# Substitutions in a minibinder against a DUF2507 protein

The target is a DUF2507 domain-containing protein from Bacillaceae, possibly one domain of it. Its site spans helices and loops and mixes hydrophobic with charged side chains.

Target sequence: MMLDIPQISQLSALLLEHVRNKGVPEMELQRAIREENIPFLNEISDDDYHYDELFTYAKRLGENLEKALLEGYTMKFNTKDGLQAWLSLKFGFEEGSDYRTEEEQIKDLVIGESERQSIESALADNWAMETVEERNEKDGQKVILHVSAWFDKPDL

Starting 66-residue binder: MNEELEVELDFLIRRAEKDPEALDEYFLAAIRLVLSYYRNSGSISEEDARSYIRYLFSEYLKVAKQ

Predicted starting complex, target first:
Amino acid sequence: MMLDIPQISQLSALLLEHVRNKGVPEMELQRAIREENIPFLNEISDDDYHYDELFTYAKRLGENLEKALLEGYTMKFNTKDGLQAWLSLKFGFEEGSDYRTEEEQIKDLVIGESERQSIESALADNWAMETVEERNEKDGQKVILHVSAWFDKPDL
Amino acid sequence: MNEELEVELDFLIRRAEKDPEALDEYFLAAIRLVLSYYRNSGSISEEDARSYIRYLFSEYLKVAKQ
Repeated sequence: MMLDIPQISQLSALLLEHVRNKGVPEMELQRAIREENIPFLNEISDDDYHYDELFTYAKRLGENLEKALLEGYTMKFNTKDGLQAWLSLKFGFEEGSDYRTEEEQIKDLVIGESERQSIESALADNWAMETVEERNEKDGQKVILHVSAWFDKPDL
Repeated sequence: MNEELEVELDFLIRRAEKDPEALDEYFLAAIRLVLSYYRNSGSISEEDARSYIRYLFSEYLKVAKQ
């Protein structure tokens, strides 16, 4: 079975989710990305970023931003700080309110099936998600996100 | 060489240049990023990690001197 969704850098994902979080109609955002409409993107981001950087970095990395926006994406590599920003932008989850952190872990996050599927598909291979308490559809699941031990194993 | 890491470092350095009041925060984030790439999956070698850290400290000093 082949996965067909694009892989993009964490930075590209954060910049895309930042403008998506501004509430612009999805079709307008898709057009702006396809046409590389930097002035429009800068304006809707409230000038927090210069979106020429998004396209410059994506071209350097060979990333298809339009496809990532349309079909979803998997991030190539994650850090705890990047995941916290991503969770905030995509779902509005915040440390202290929705989860707590420890070294290389995001704990006590309670999510529904839709959020779980989104996180599972987008999370980079250097991180993993485990269900620590299964509840029900109404109450969601409690999960932990953590650096994957399998990627840190040394060669024998 | 890791192109994803270099792009992310460039982004953080450019942010630090535009916002010197958060200089330490940006460079600490950059250092953590290098260490994450080194510790997780071995995406960069120890030699590369040392090189990136030296580069980051040099850039930090340039911005801090402003």

All structures and binding effects here are computed estimates that await experimental testing. Each design is compared with the parent, the best design up to that point.

## The first two helices

Lysine in place of the binder's Arg14, with glutamine in place of Ser51, scores far above the starting design. In helix 1, Lys14 still rests against target Glu53 but loses the salt bridge, while position 51 in helix 3 makes no lasting contact. New salt bridges join binder Glu3 and Lys18 to target Arg60 and Asp52, although it is unclear which substitution is responsible. This design becomes the parent.

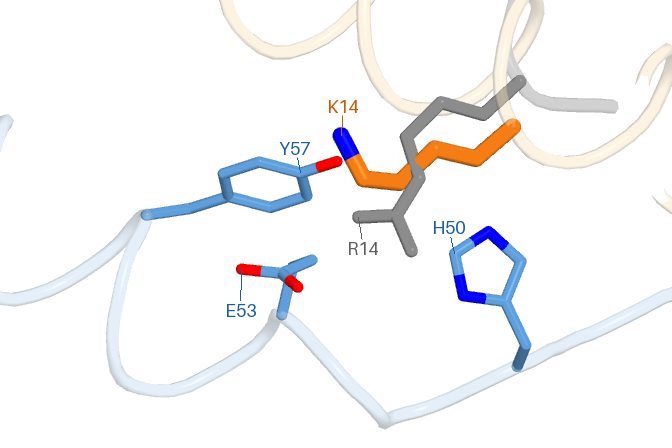
Lysine in place of Arg14 near target His50, Glu53 and Tyr57, with the old side chain gray, the new one orange and target residues blue. Dashes in these pictures mark polar contacts in a single prediction; only those that persist from model to model count as bonds in the text.

The next design has tyrosine in place of Phe11, isoleucine in place of Ala29 and alanine in place of Ser36, and it ranks higher. Tyr11 keeps the ring's contacts with target Leu11, Leu15, His50 and Tyr57 and adds a hydrogen bond to the His50 backbone, a plausible source of the gain. In helix 2, Ile29 has no stable contact and Ala36 only grazes the target. All three are carried forward.

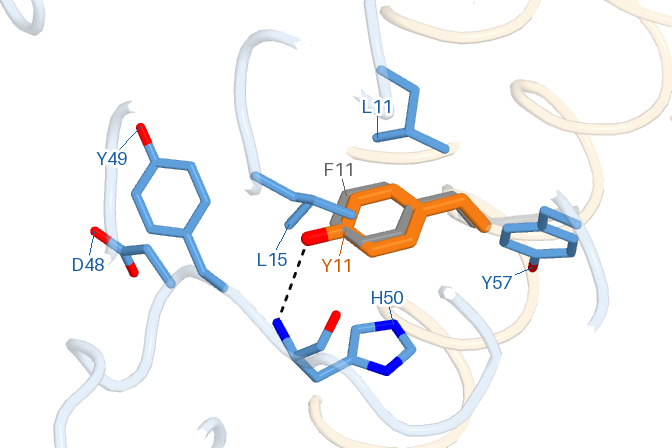
Tyrosine in place of Phe11 among target Leu11, Leu15, His50 and Tyr57.

Glycine in place of Ala36, with phenylalanine in place of Tyr37, is predicted to be harmful. Phe37 still meets target Phe77 and also reaches Thr79, but binder Glu4 loses its salt bridge to target Lys76. Glycine may also loosen helix 2.

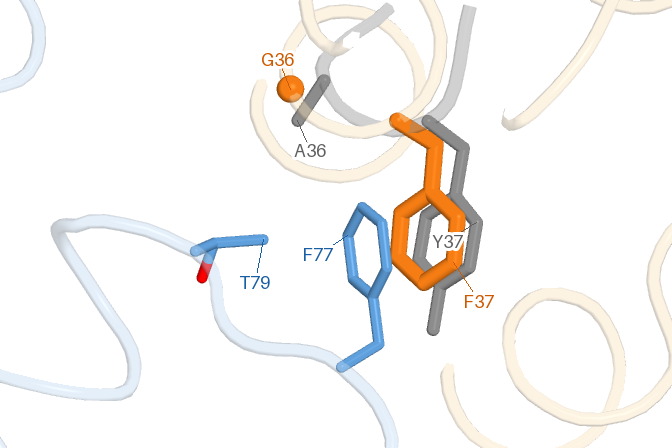
Glycine in place of Ala36 and phenylalanine in place of Tyr37 beside target Phe77 and Thr79.

## Helix 1 and the adjoining loop

With methionine in place of both Glu3 and Tyr11, the design ranks far lower. The binder adopts a different pose: Met3 gives up the salt bridge to target Arg60 and lies against Leu11, Leu14 and Tyr49, while Met11 sits by target Tyr57 and Arg60. Losing the ring and its hydroxyl may remove what fixes the helix in position.

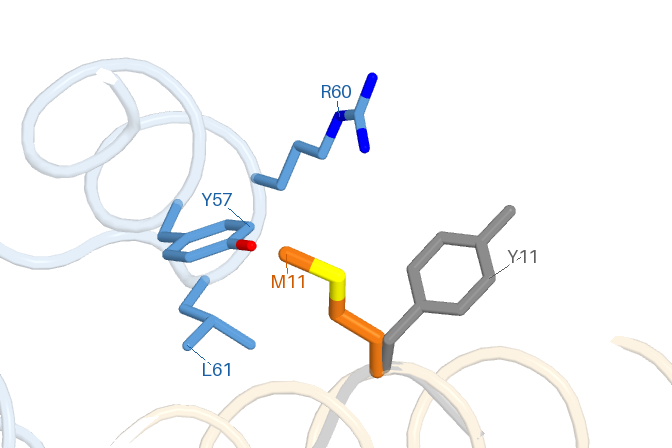
Methionine in place of Tyr11 near target Tyr57, Arg60 and Leu61, with the old binder laid onto the new pose.

Alanine in place of Glu4 and leucine in place of Glu6 are together predicted to be harmless, with no gain. Salt bridges to target Lys76 and Arg60 disappear, although Ala4 still touches target Leu61. These charge pairs appear dispensable, and the parent stays.

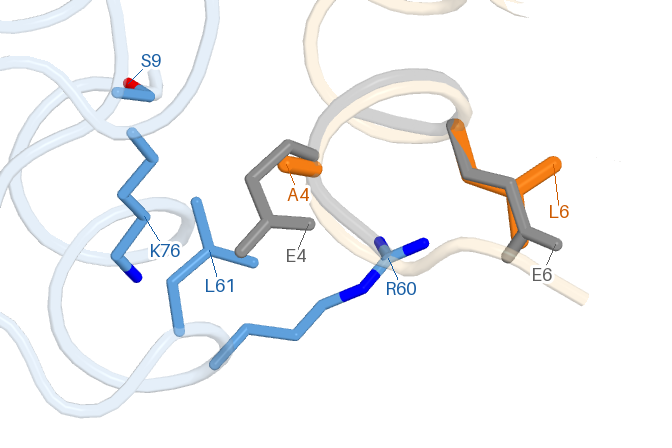
Alanine in place of Glu4 and leucine in place of Glu6 near target Arg60, Leu61 and Lys76.

A design with isoleucine in place of Glu3 and aspartate in place of Glu6 scores level with the parent. Both salt bridges to target Arg60 are lost, perhaps offset by Ile3 settling against target Leu61.

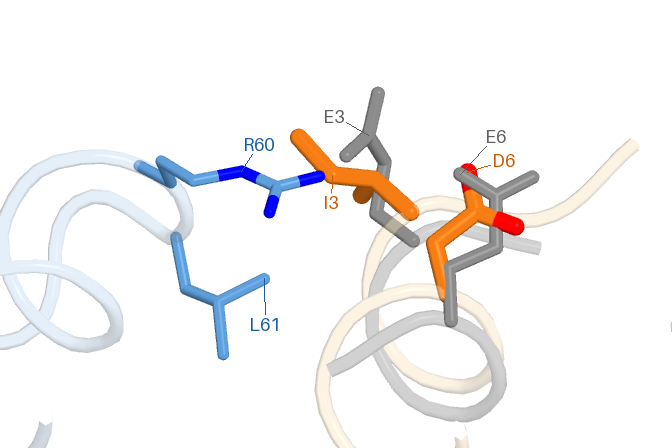
Isoleucine in place of Glu3 and aspartate in place of Glu6 beside target Arg60 and Leu61.

Phenylalanine in place of Val7, with tyrosine in place of Arg15, is expected to make a much weaker binder. Valine fits against target Tyr57, Arg60 and Leu61, whereas the larger ring lies against Leu11, Glu53, Leu54 and Tyr57. Binder Tyr11 loses its hold on target Tyr57, suggesting that the rings compete for space. Tyr15 keeps a hydrogen bond to the target's Asp48 backbone but lacks arginine's charge.

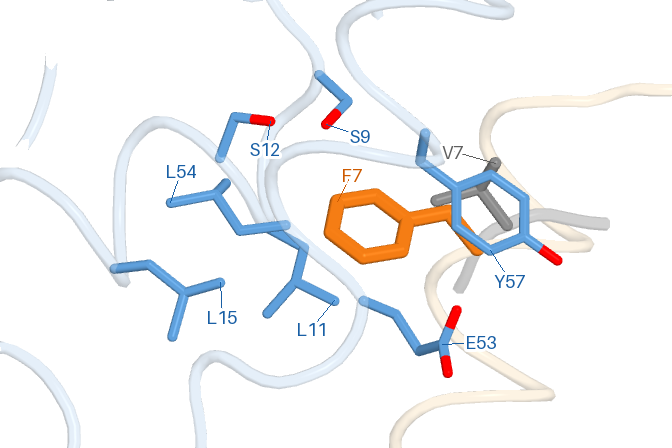
Phenylalanine in place of Val7 among target Leu11, Glu53, Leu54 and Tyr57.

Phenylalanine in place of Asp10 and lysine in place of Tyr11 score far below the parent. No reliable binding arrangement emerges. Both original residues hydrogen-bond to target Tyr57, and lysine's charge probably suits the nearby target leucines poorly.

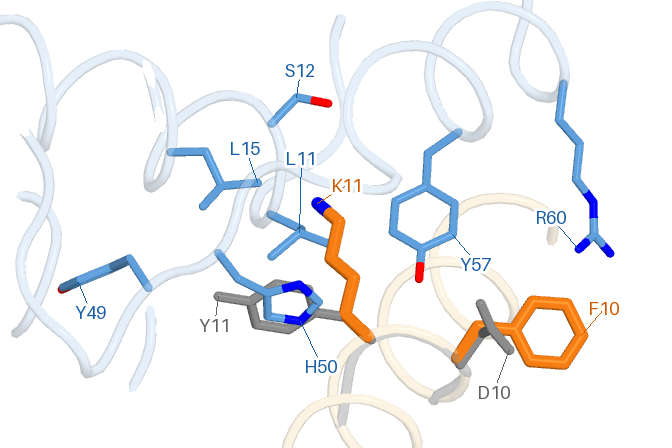
Phenylalanine in place of Asp10 and lysine in place of Tyr11, laid onto the parent's pose near target Leu11, Leu15 and Tyr57.

Arginine in place of Lys18, with lysine in place of Asp19, is predicted to be helpful. Arg18 keeps the salt bridge to target Asp52 and also leans on His50. In the loop after helix 1, Lys19 pairs with target Asp48, where aspartate had no lasting partner. Positive charge seems to suit this acidic target loop, and binder Ile29 now reaches target Asp81 as well. This design becomes the parent.

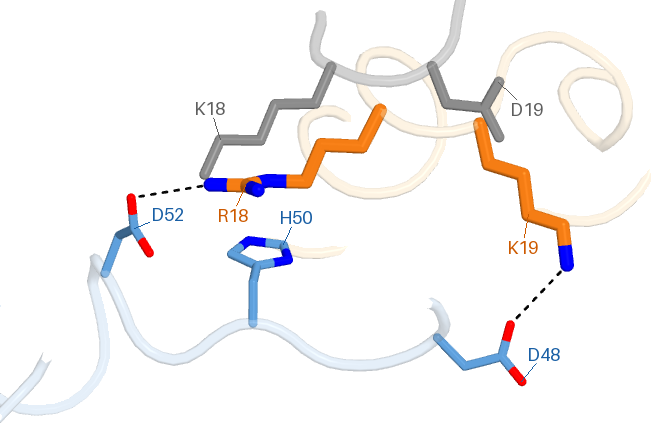
Arginine in place of Lys18 and lysine in place of Asp19 beside target Asp48, His50 and Asp52.

## Contacts across helices 1 and 2

Aspartate in place of Arg18, lysine in place of Ile29 and leucine in place of Ala36 rank lower. Asp18 cannot pair with the like-charged target Asp52, Lys29 loses contact with target Asp81, and Leu36 meets target Thr79 instead of Phe77. Any of these could contribute.

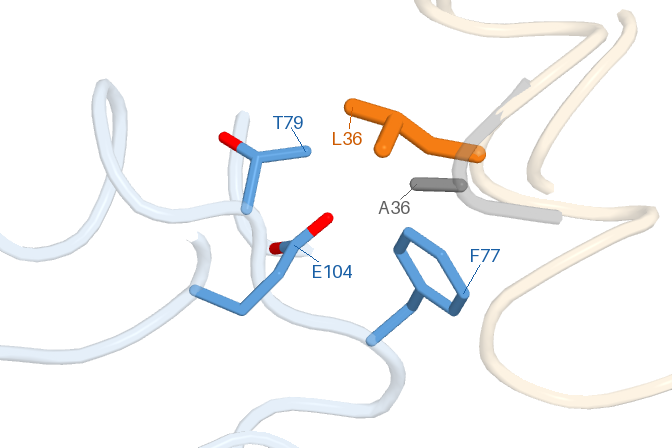
Leucine in place of Ala36 near target Phe77, Thr79 and Glu104.

A design with isoleucine in place of Glu6, asparagine in place of Tyr11 and phenylalanine in place of Tyr37 is expected to be a far weaker binder. Its placement on the target is uncertain. Position 6 has already tolerated leucine, so suspicion falls on Asn11, which is probably too small and polar to cover target Leu11 and Leu15.

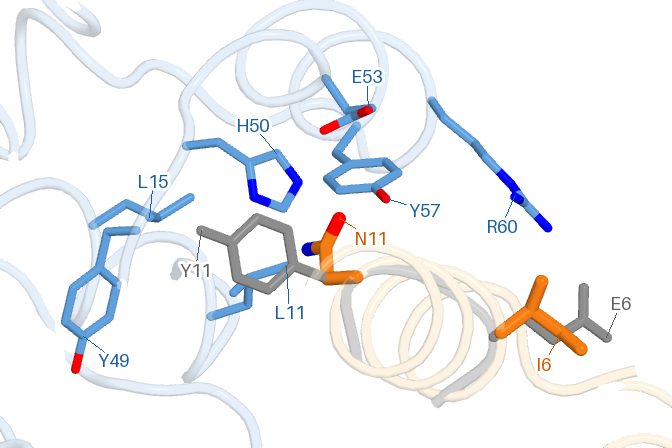
Isoleucine in place of Glu6 and asparagine in place of Tyr11, laid onto the parent's pose near target Leu11, Leu15, Tyr57 and Arg60.

Arginine in place of Glu3, glutamate in place of Lys14 and isoleucine in place of Leu33 rank far lower. The binder finds no dependable pose. In the parent's arrangement, Arg3 would face target Arg60 and Glu14 would face target Glu53, so repulsion is a likely cause. Leu33 only brushes target Thr79.

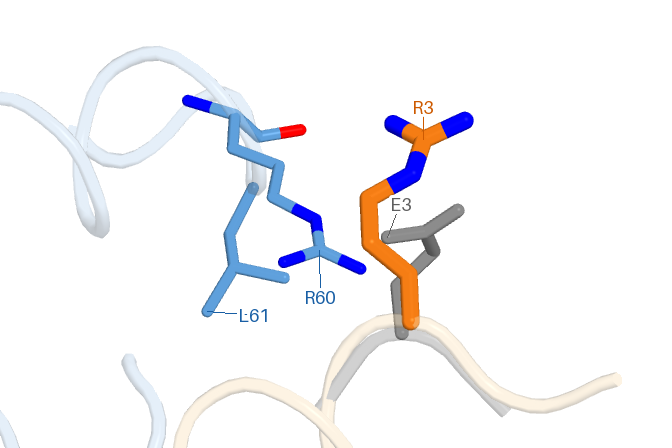
Arginine in place of Glu3, laid onto the parent's pose near target Arg60 and Leu61.

Aspartate in place of Glu4, with phenylalanine in place of Tyr37, leaves the ranking about the same. Asp4 keeps the salt bridge to target Lys76 but leaves Leu61 and approaches the like-charged Glu63. Phe37 stays on target Phe77, suggesting that the hydroxyl is unnecessary and that glycine was the costly part of the earlier Gly36 design.

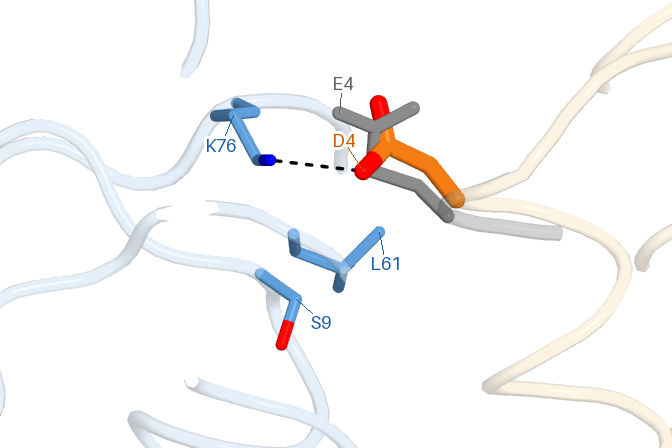
Aspartate in place of Glu4 near target Ser9, Leu61 and Lys76.

With asparagine in place of Arg18 and arginine in place of Ile29, the design scores below the parent. The short, neutral Asn18 loses target His50 and Asp52. Arg29 forms no stable contact, despite a charge that could complement target Asp81.

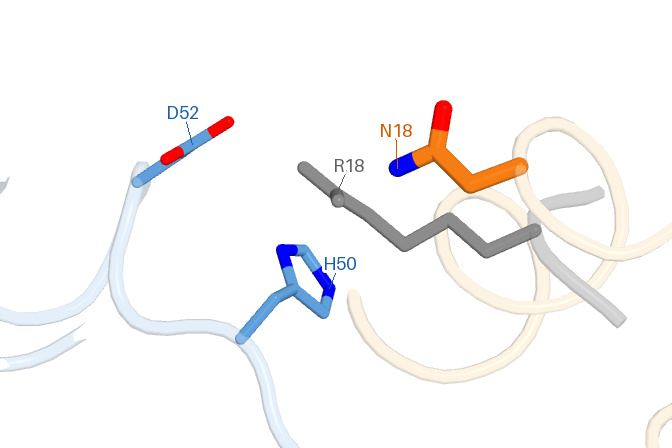
Asparagine in place of Arg18 near target His50 and Asp52.

Glutamine in place of Glu4, tryptophan in place of Tyr11 and tyrosine in place of Asn40 rank alongside the parent. Trp11 preserves the aromatic packing and the hydrogen bond to the target's His50 backbone, and adds contact with Tyr49. Tyr40, in the loop after helix 2, reaches beyond target Phe77 to Glu104, Val147 and Trp150. Lost salt bridges from binder positions 4 and 39 may offset these additions. The parent is retained.

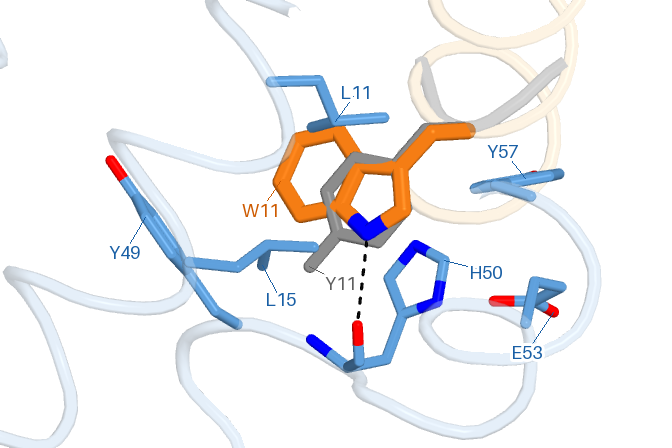
Tryptophan in place of Tyr11 among target Leu11, Leu15, Tyr49, His50 and Tyr57.

Glutamine in place of both Glu4 and Arg32, with lysine in place of Ile29, is predicted to be harmful. Positions 29 and 32 both lose target Asp81, including Arg32's salt bridge, and binder Lys19 parts from target Asp48. Gln4 still touches target Lys76 and was tolerated in the previous design, which points toward the helix 2 substitutions.

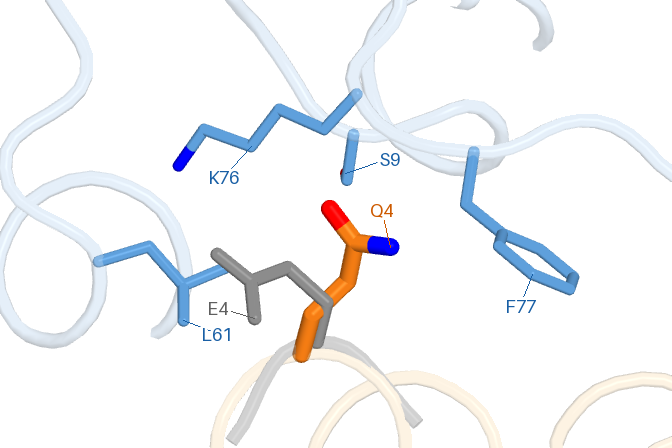
Glutamine in place of Glu4 near target Ser9, Leu61 and Lys76.

Aspartate in place of both Glu6 and Asn40 scores about even with the parent. Asp6 maintains the salt bridge to target Arg60. Asp40 stays against target Phe77, and its closeness to the like-charged Glu104 has no evident cost.

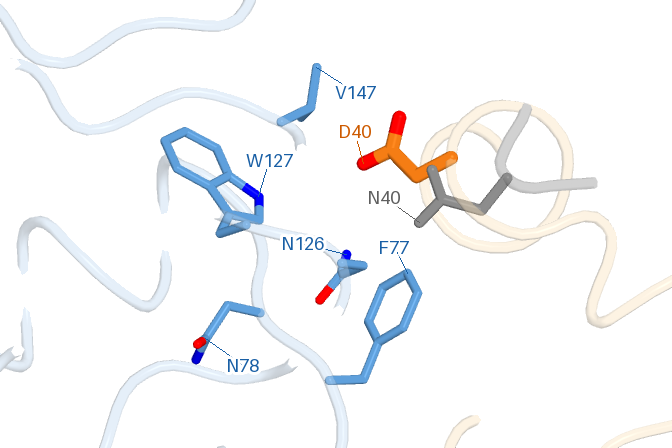
Aspartate in place of Asn40 near target Phe77, Asn126 and Val147.

Alanine in place of Glu3, leucine in place of Glu8 and glutamate in place of Asp10 score far below the parent. The longer Glu10 abandons target Tyr57 for a salt bridge with Arg60, while binder positions 3, 6 and 7 lose their contacts with that arginine. Leu8 still touches target Leu11 but cannot hydrogen-bond to Gln10. Other designs tolerate losing the Glu3 and Glu8 bonds, so position 10 is the likeliest cause.

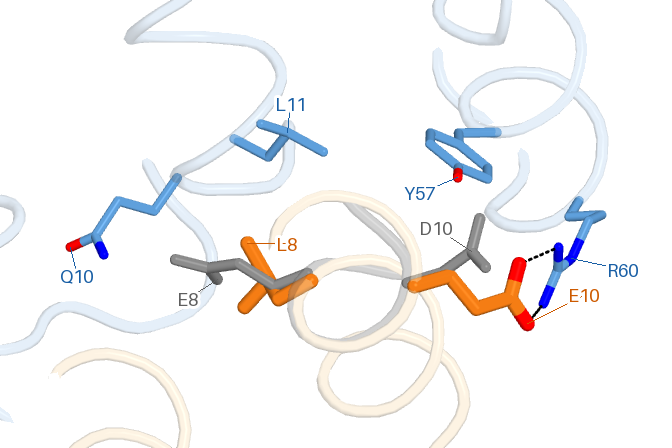
Leucine in place of Glu8 and glutamate in place of Asp10 near target Gln10, Leu11, Tyr57 and Arg60.

## The preferred interface

The best design carries Tyr11, Lys14, Arg18, Lys19, Ile29, Ala36 and Gln51. It ranks far above the start, and its interface is predicted with confidence.

Final sequence: MNEELEVELDYLIKRAERKPEALDEYFLIAIRLVLAYYRNSGSISEEDARQYIRYLFSEYLKVAKQ

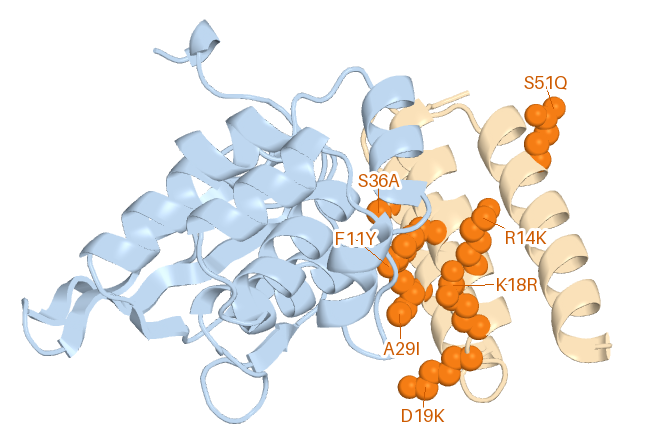
The final complex, with the target pale blue, the binder pale orange and side chains that differ from the start as orange spheres.

Because substitutions come in groups, individual preferences are inferences. The predictions favor an interface centered on helix 1, with a compact valine at binder position 7, aspartate at 10 to hydrogen-bond with target Tyr57, and an aromatic ring at 11. There, tyrosine or tryptophan covers target Leu11 and Leu15 and bonds to the His50 backbone. Positive side chains at binder positions 14, 15, 18 and 19 suit the acidic stretch around target Asp48, Asp52 and Glu53.

In helix 2, the predictions favor Ile29 and Arg32 against target Asp81, with Ala36 and an aromatic residue at 37 against target Phe77. Binder positions 4, 6 and 40 accept varied side chains. They disfavor a nonaromatic residue at 11, bulk at 7, replacement of Asp10, glycine at 36, a positive residue at 29, and charges that repel target Arg60, Asp52 or Glu53.